User: The target is an HPt domain-containing protein from Allomuricauda, possibly just one domain of it. How does the starting binder sit on it?

Target sequence: MATKITIQQFESQLKNAEQPFDIKNLLTECMGQVALLEELIRLFKQNVLEFIGNLKVHLTNEDMKGLAFACHKMKSGIKMMKAHGLLQIVEQIDLESKTGKDLKHLNFLYNHFIDEYSRLEKQIDRECDEMKNQ

Starting design, a 77-residue minibinder: SVAELVARALKSMDEYAEVFEKAIEKIAERIAEAEEEDPELAKELEKKLERLMKIFSDFMEDQFEAIAELLEDEEEE

Advisor: The binder lays two helices against a mostly helical surface. In the middle, its Y16, F20 and F59 meet a hydrophobic patch formed by target L40, L43 and M80. At one end, binder I27, K48 and L52 cover target M31 and L36; at the other, binder L5, A66, I67 and L70 gather around target F69. Polar links include binder R8 to target E50 and binder Q63 to target S76.

All structures and binding outcomes here come from a computer model, with nothing measured. Each variant is compared with the template, meaning the best design so far.

User: What does I27->L do in the binder's first helix?

Advisor: Predicted binding stays about the same. Isoleucine touches target M31 and Q33, while leucine keeps only M31, and binder L52 loses its contact with target L36. These losses have little apparent cost here, and the starting design remains the template.

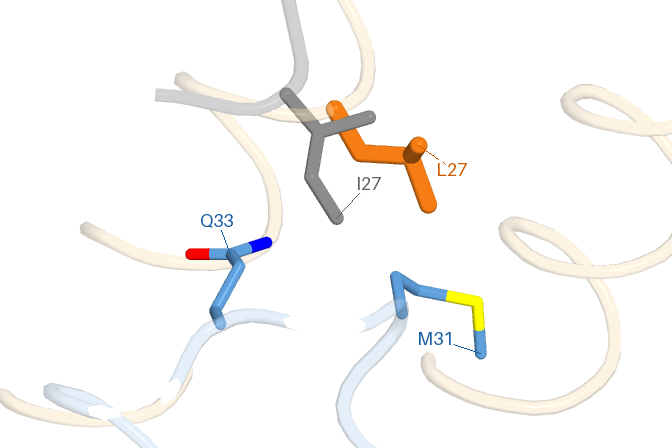
Binder I27->L near target M31 and Q33, with the old side chain in gray, the new one in orange and target residues in blue. The close-ups each come from a single predicted structure, whose polar contacts are dashed; a bond that most other predictions lack is treated as absent in the text.

User: And F20->L, in the same helix?

Advisor: This variant is predicted to bind better. F20 rests against target L40 and M80, whereas leucine makes no consistent target contact. However, binder F56 now reaches those same residues, and binder F59 adds target G77. The smaller side chain probably lets the second helix's aromatic rings settle onto the patch. F20->L is carried into the template.

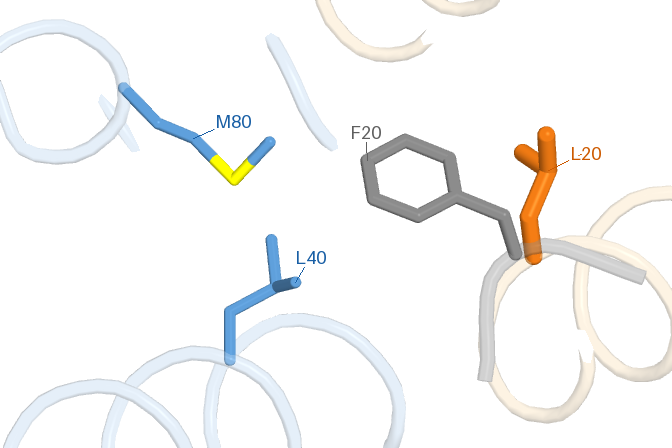
Binder F20->L with target L40 and M80.

User: What about I27->W?

Advisor: The modelled interaction gets much weaker. Tryptophan keeps target M31, gives up Q33, and both touches E29 and hydrogen-bonds to its backbone. Despite some gains elsewhere, binder A23 loses target L36, binder K48 loses M31, and binder R30 loses its hydrogen bond to the M31 backbone. The large ring seems to displace its neighbours, and I27 stays.

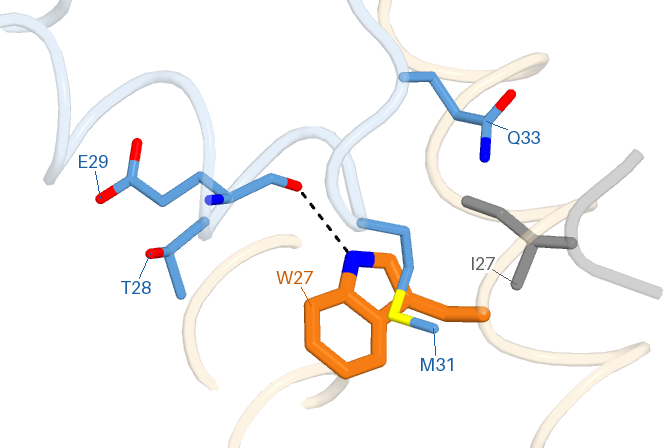
Binder I27->W among target T28, E29, M31 and Q33.

User: Suppose the second helix takes L49->F and L52->M together.

Advisor: The model sees no real difference. Binder L49 only grazes target M31, and phenylalanine makes fuller contact with it. Methionine at 52 trades target L36 for C30 and M31. One hydrophobic arrangement appears to substitute for another, and neither mutation is kept.

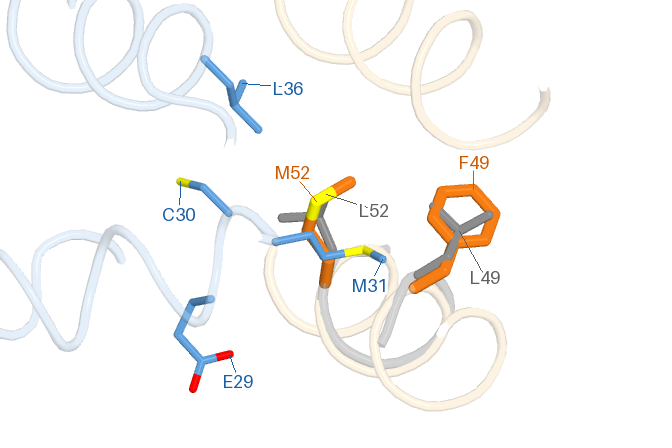
Binder L49->F and L52->M near target E29, C30, M31 and L36.

User: How about E15->A with D62->P?

Advisor: The pair is far less likely to bind, by the model, which finds no reliable placement for it. In the template, binder E15 lies against target L43 and hydrogen-bonds to Q46, while binder D62 forms a salt bridge with target K79. Neither replacement can make those polar links, and proline tends to disrupt a helix. Either mutation could be responsible.

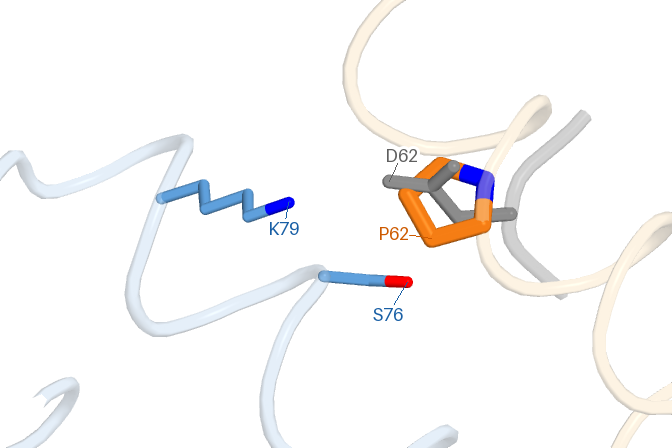
Binder D62->P beside target S76 and K79.

User: What happens with S12->H in the first helix?

Advisor: The modelled interface deteriorates sharply. The template's serine only brushes target N47, while histidine hydrogen-bonds to it and also touches K73. Yet binder E15 loses its bond to target Q46, binder Y16 loses target L40, and binder L52 loses target L36. The ring may be too bulky here, shifting the binder at a cost that its new contacts cannot repay.

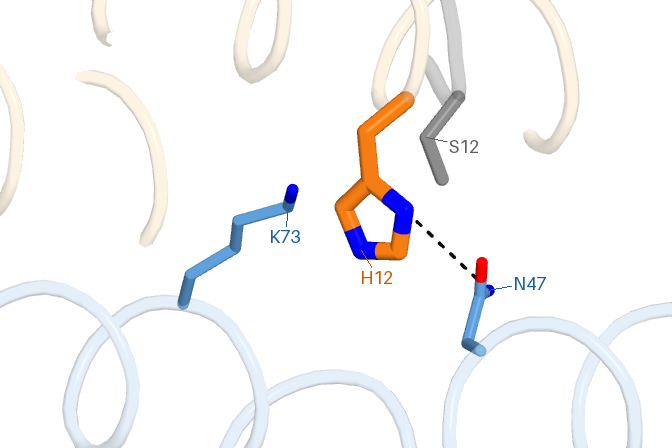
Binder S12->H with target N47 and K73.

User: And V19->S combined with Q63->H?

Advisor: Predicted binding is much worse, and the binder's position becomes uncertain. Binder V19 sits against target E39, and binder Q63 hydrogen-bonds to target S76 and the K73 backbone. Serine offers less nonpolar surface, and histidine may not reproduce glutamine's reach, but their effects cannot be separated.

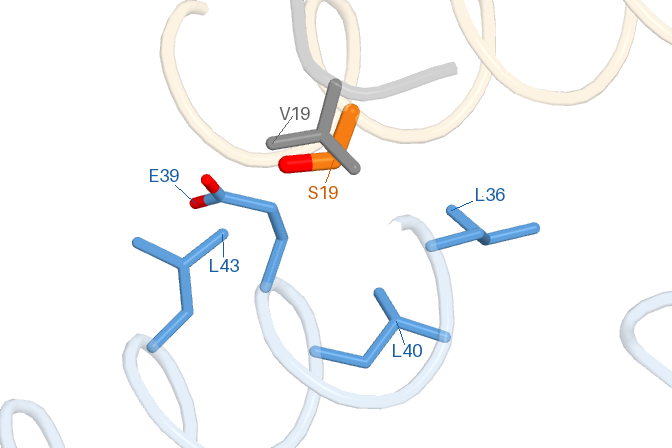
Binder V19->S near target L36, E39, L40 and L43, with the variant overlaid on the earlier design's pose.

User: What does F59->I do in the second helix?

Advisor: It makes the binder much less likely to bind, by the model, and no dependable pose emerges. F59 covers target S76, G77 and M80. Glycine has no side chain, so it leaves room for a flat ring to lie close to the target helix. Isoleucine is hydrophobic too, but probably too short and branched to fill that space.

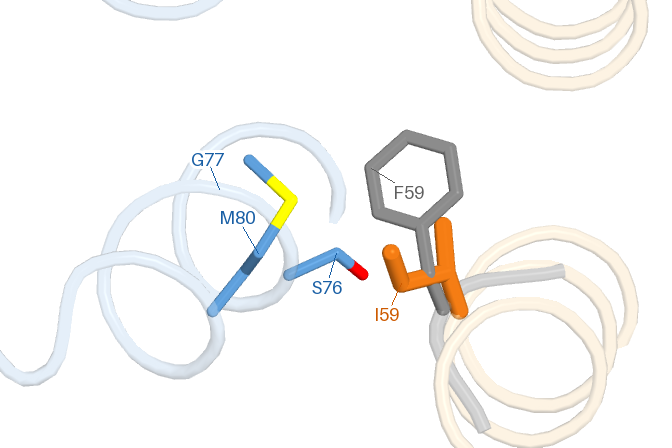
Binder F59->I against target S76, G77 and M80.

User: What about L52->A?

Advisor: The modelled interaction weakens greatly, with no convincing bound arrangement. Binder L52 contacts target L36, which alanine is unlikely to reach. Since methionine is tolerated here alongside L49->F, the position seems to need hydrophobic bulk, whether for the interface or for the binder's own fold.

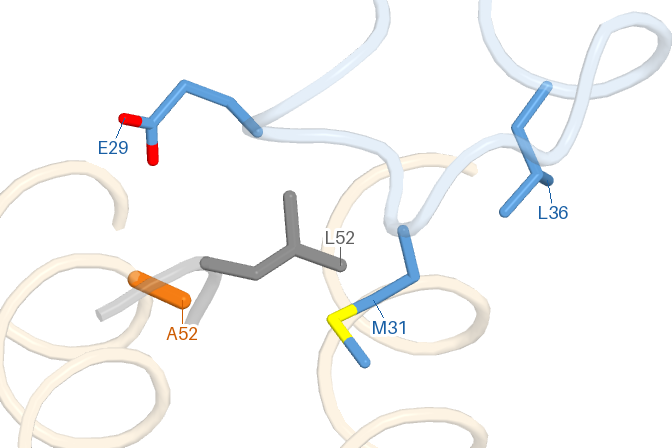
Binder L52->A near target E29, M31 and L36.

User: How does V19->R fare?

Advisor: It is predicted to bind far worse, and the model cannot settle on a pose. Valine's partner, target E39, could in principle pair with arginine. But the site also borders target L36, L40 and L43, where a long, charged side chain may be hard to accommodate. Binder V19 stays.

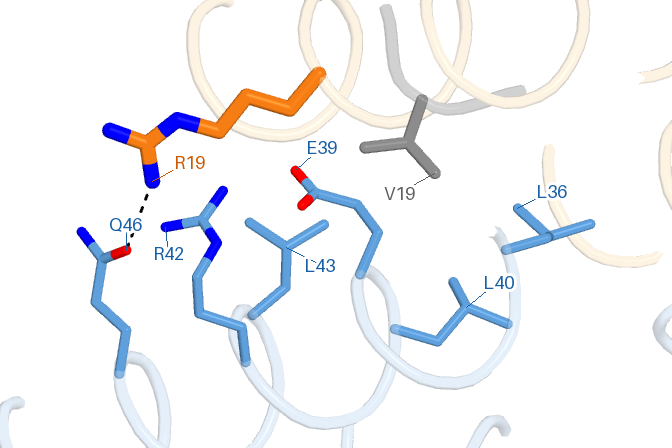
Binder V19->R among target L36, E39, L40, R42, L43 and Q46.

User: What does I27->L do now that the template carries F20->L?

Advisor: This time the modelled interface deteriorates badly. Leucine again keeps target M31 and drops Q33, and binder L52 again loses target L36. Now binder L45 also loses target M31 and binder F56 loses target L40, despite gains that include a salt bridge from binder E69 to target K98. The packing that comes with F20->L may depend on I27, so a mutation that is harmless in one background can be costly in another.

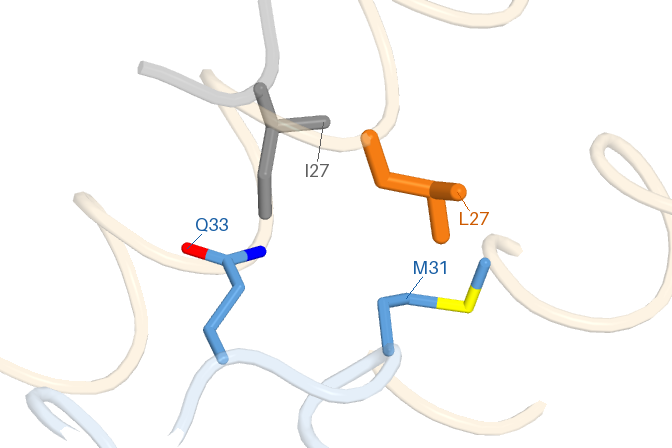
Binder I27->L beside target M31 and Q33.

User: And Y16->A?

Advisor: By the model, binding becomes far less likely, and no trustworthy pose remains. Binder Y16 spans target L40, L43 and M80 and hydrogen-bonds to N47. Tyrosine suits a hydrophobic patch with a polar edge, and alanine presumably leaves a hole in the centre of the interface.

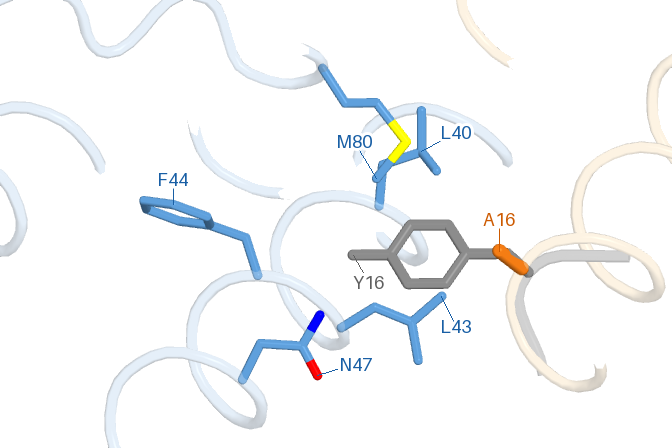
Binder Y16->A with target L40, L43, F44, N47 and M80.

User: What about L5->M together with I67->V?

Advisor: The modelled interaction is essentially unchanged. Methionine at binder position 5 touches target F69 as leucine does, and position 67 only skims that ring with either side chain. Both swaps preserve hydrophobic character, and neither is adopted.

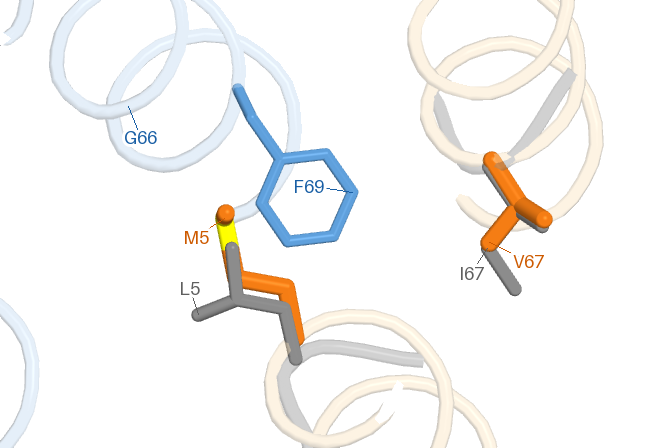
Binder L5->M and I67->V near target G66 and F69.

User: What happens with L70->V, near the end of the second helix?

Advisor: The variant is predicted to bind much worse and has no well-defined placement. Binder L70 leans on target F69. Valine is shorter and less favorable in a helix, so it may both fall short of the ring and loosen this end of the binder.

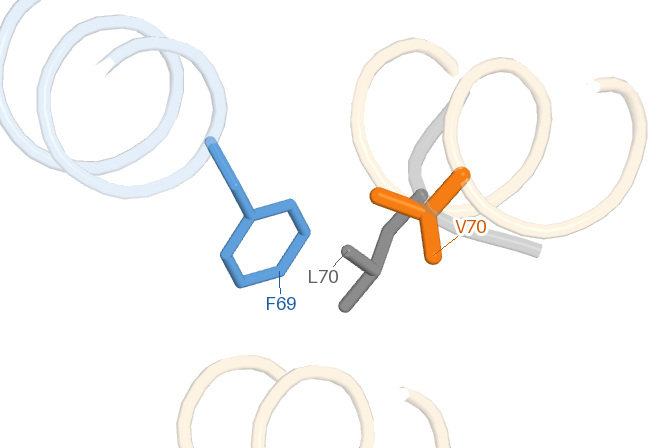
Binder L70->V next to target F69.

User: And S12->N with L70->Y?

Advisor: The modelled interface improves. Asparagine hydrogen-bonds to target N47, which serine hardly reaches, and it is smaller than the histidine tried earlier. Tyrosine keeps target F69 and extends to K65, whose long side chain can lie along a ring. Binder Q63 also gains packing with target K73, and binder I67 with target F69. The credit cannot be divided between the mutations, and both join F20->L in the template.

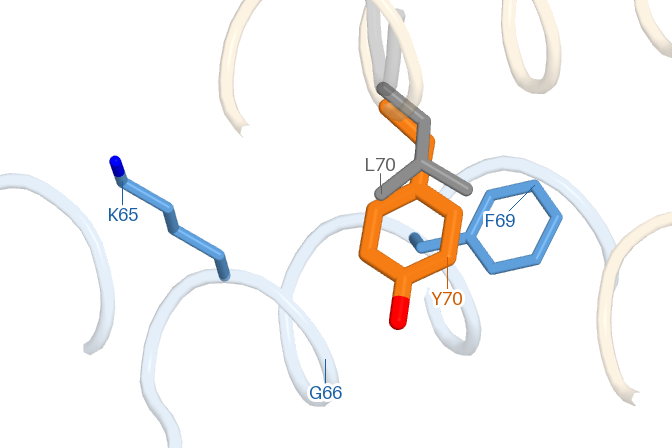
Binder L70->Y with target K65, G66 and F69.

User: What do E15->Q and K48->E do together?

Advisor: Predicted binding holds about level. Like glutamate, glutamine at binder position 15 touches target L43 and hydrogen-bonds to Q46, suggesting that the charge is dispensable. Binder position 48 still contacts target M31. The template stays as it is.

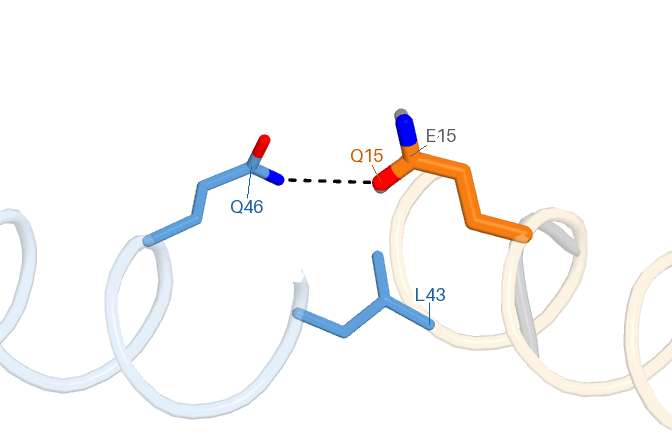
Binder E15->Q beside target L43 and Q46.

User: And K48->E alone?

Advisor: The binder is about as likely to bind as before, by the model. Lysine and glutamate both rest against target M31, probably through the nonpolar stretch of the side chain, so reversing the charge matters little. The mutation is not carried forward.

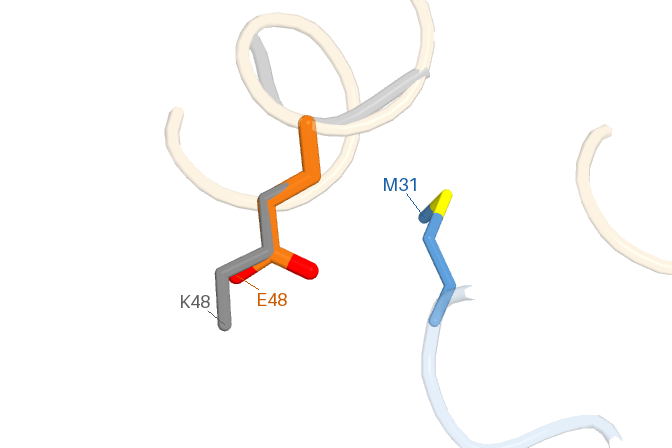
Binder K48->E against target M31.

User: What about L5->D with I27->L?

Advisor: The modelled interaction gets far weaker. Aspartate still touches target F69, although a charged group is a poor partner for that ring, and leucine again loses target Q33. Binder R8 loses its salt bridge to target E50, while binder L52 and I55 lose target L36 and E29, respectively. Because I27->L alone is already damaging alongside F20->L, the aspartate's share is unclear.

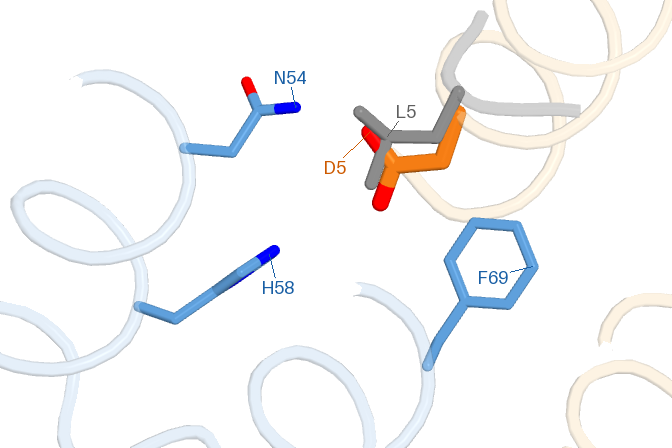
Binder L5->D near target N54, H58 and F69.

User: How does R51->K fare in the second helix?

Advisor: There is no appreciable change in predicted binding. Arginine forms a salt bridge with target E29, whereas lysine holds no lasting target contact. That bridge apparently contributes little, and the template keeps R51.

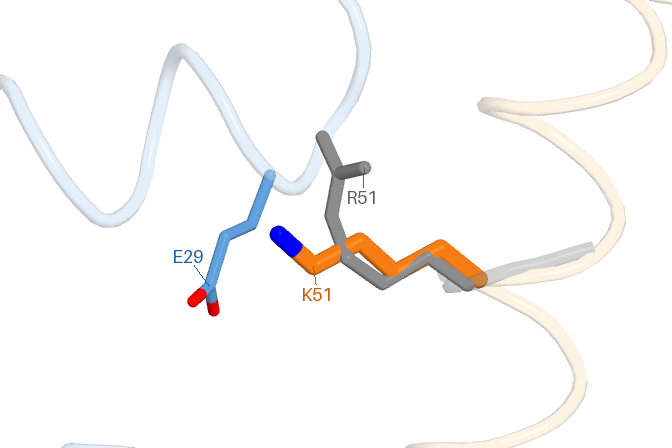
Binder R51->K with target E29.

User: Which design comes out best overall?

Advisor: The one carrying F20->L, S12->N and L70->Y. It is predicted to bind far better than the starting design, with a confidently modelled interface.

Final design: SVAELVARALKNMDEYAEVLEKAIEKIAERIAEAEEEDPELAKELEKKLERLMKIFSDFMEDQFEAIAEYLEDEEEE

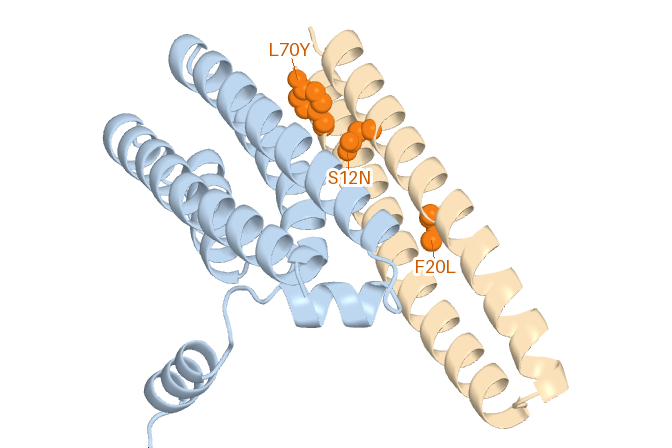
The whole final complex, with the target in pale blue, the binder in pale orange and side chains that differ from the start as orange spheres.

User: So what does this target want from a binder?

Advisor: The predictions favor aromatic side chains at binder positions 16, 56 and 59, covering target L40, L43, G77 and M80, with leucine at 20 apparently leaving them room. Around target M31 and L36, they favor isoleucine at binder 27 and a sizeable hydrophobic residue at 52, with valine at 19 beside target E39. Target F69 appears to suit hydrophobic partners at binder 5 and 67 and a long or aromatic one at 70. The best design pairs Y70 with N12, which hydrogen-bonds to target N47, and retains Q63 against target K73 and S76.

The charge at binder 15 and 48 and the salt bridge from 51 seem to matter little. The predictions argue against shrinking 16, 52, 59 or 70, against histidine at 12, arginine at 19 or tryptophan at 27, and against leucine at 27 once 20 is leucine. They favor mutations that preserve the surrounding packing, since a new hydrogen bond can come with a much weaker modelled interface.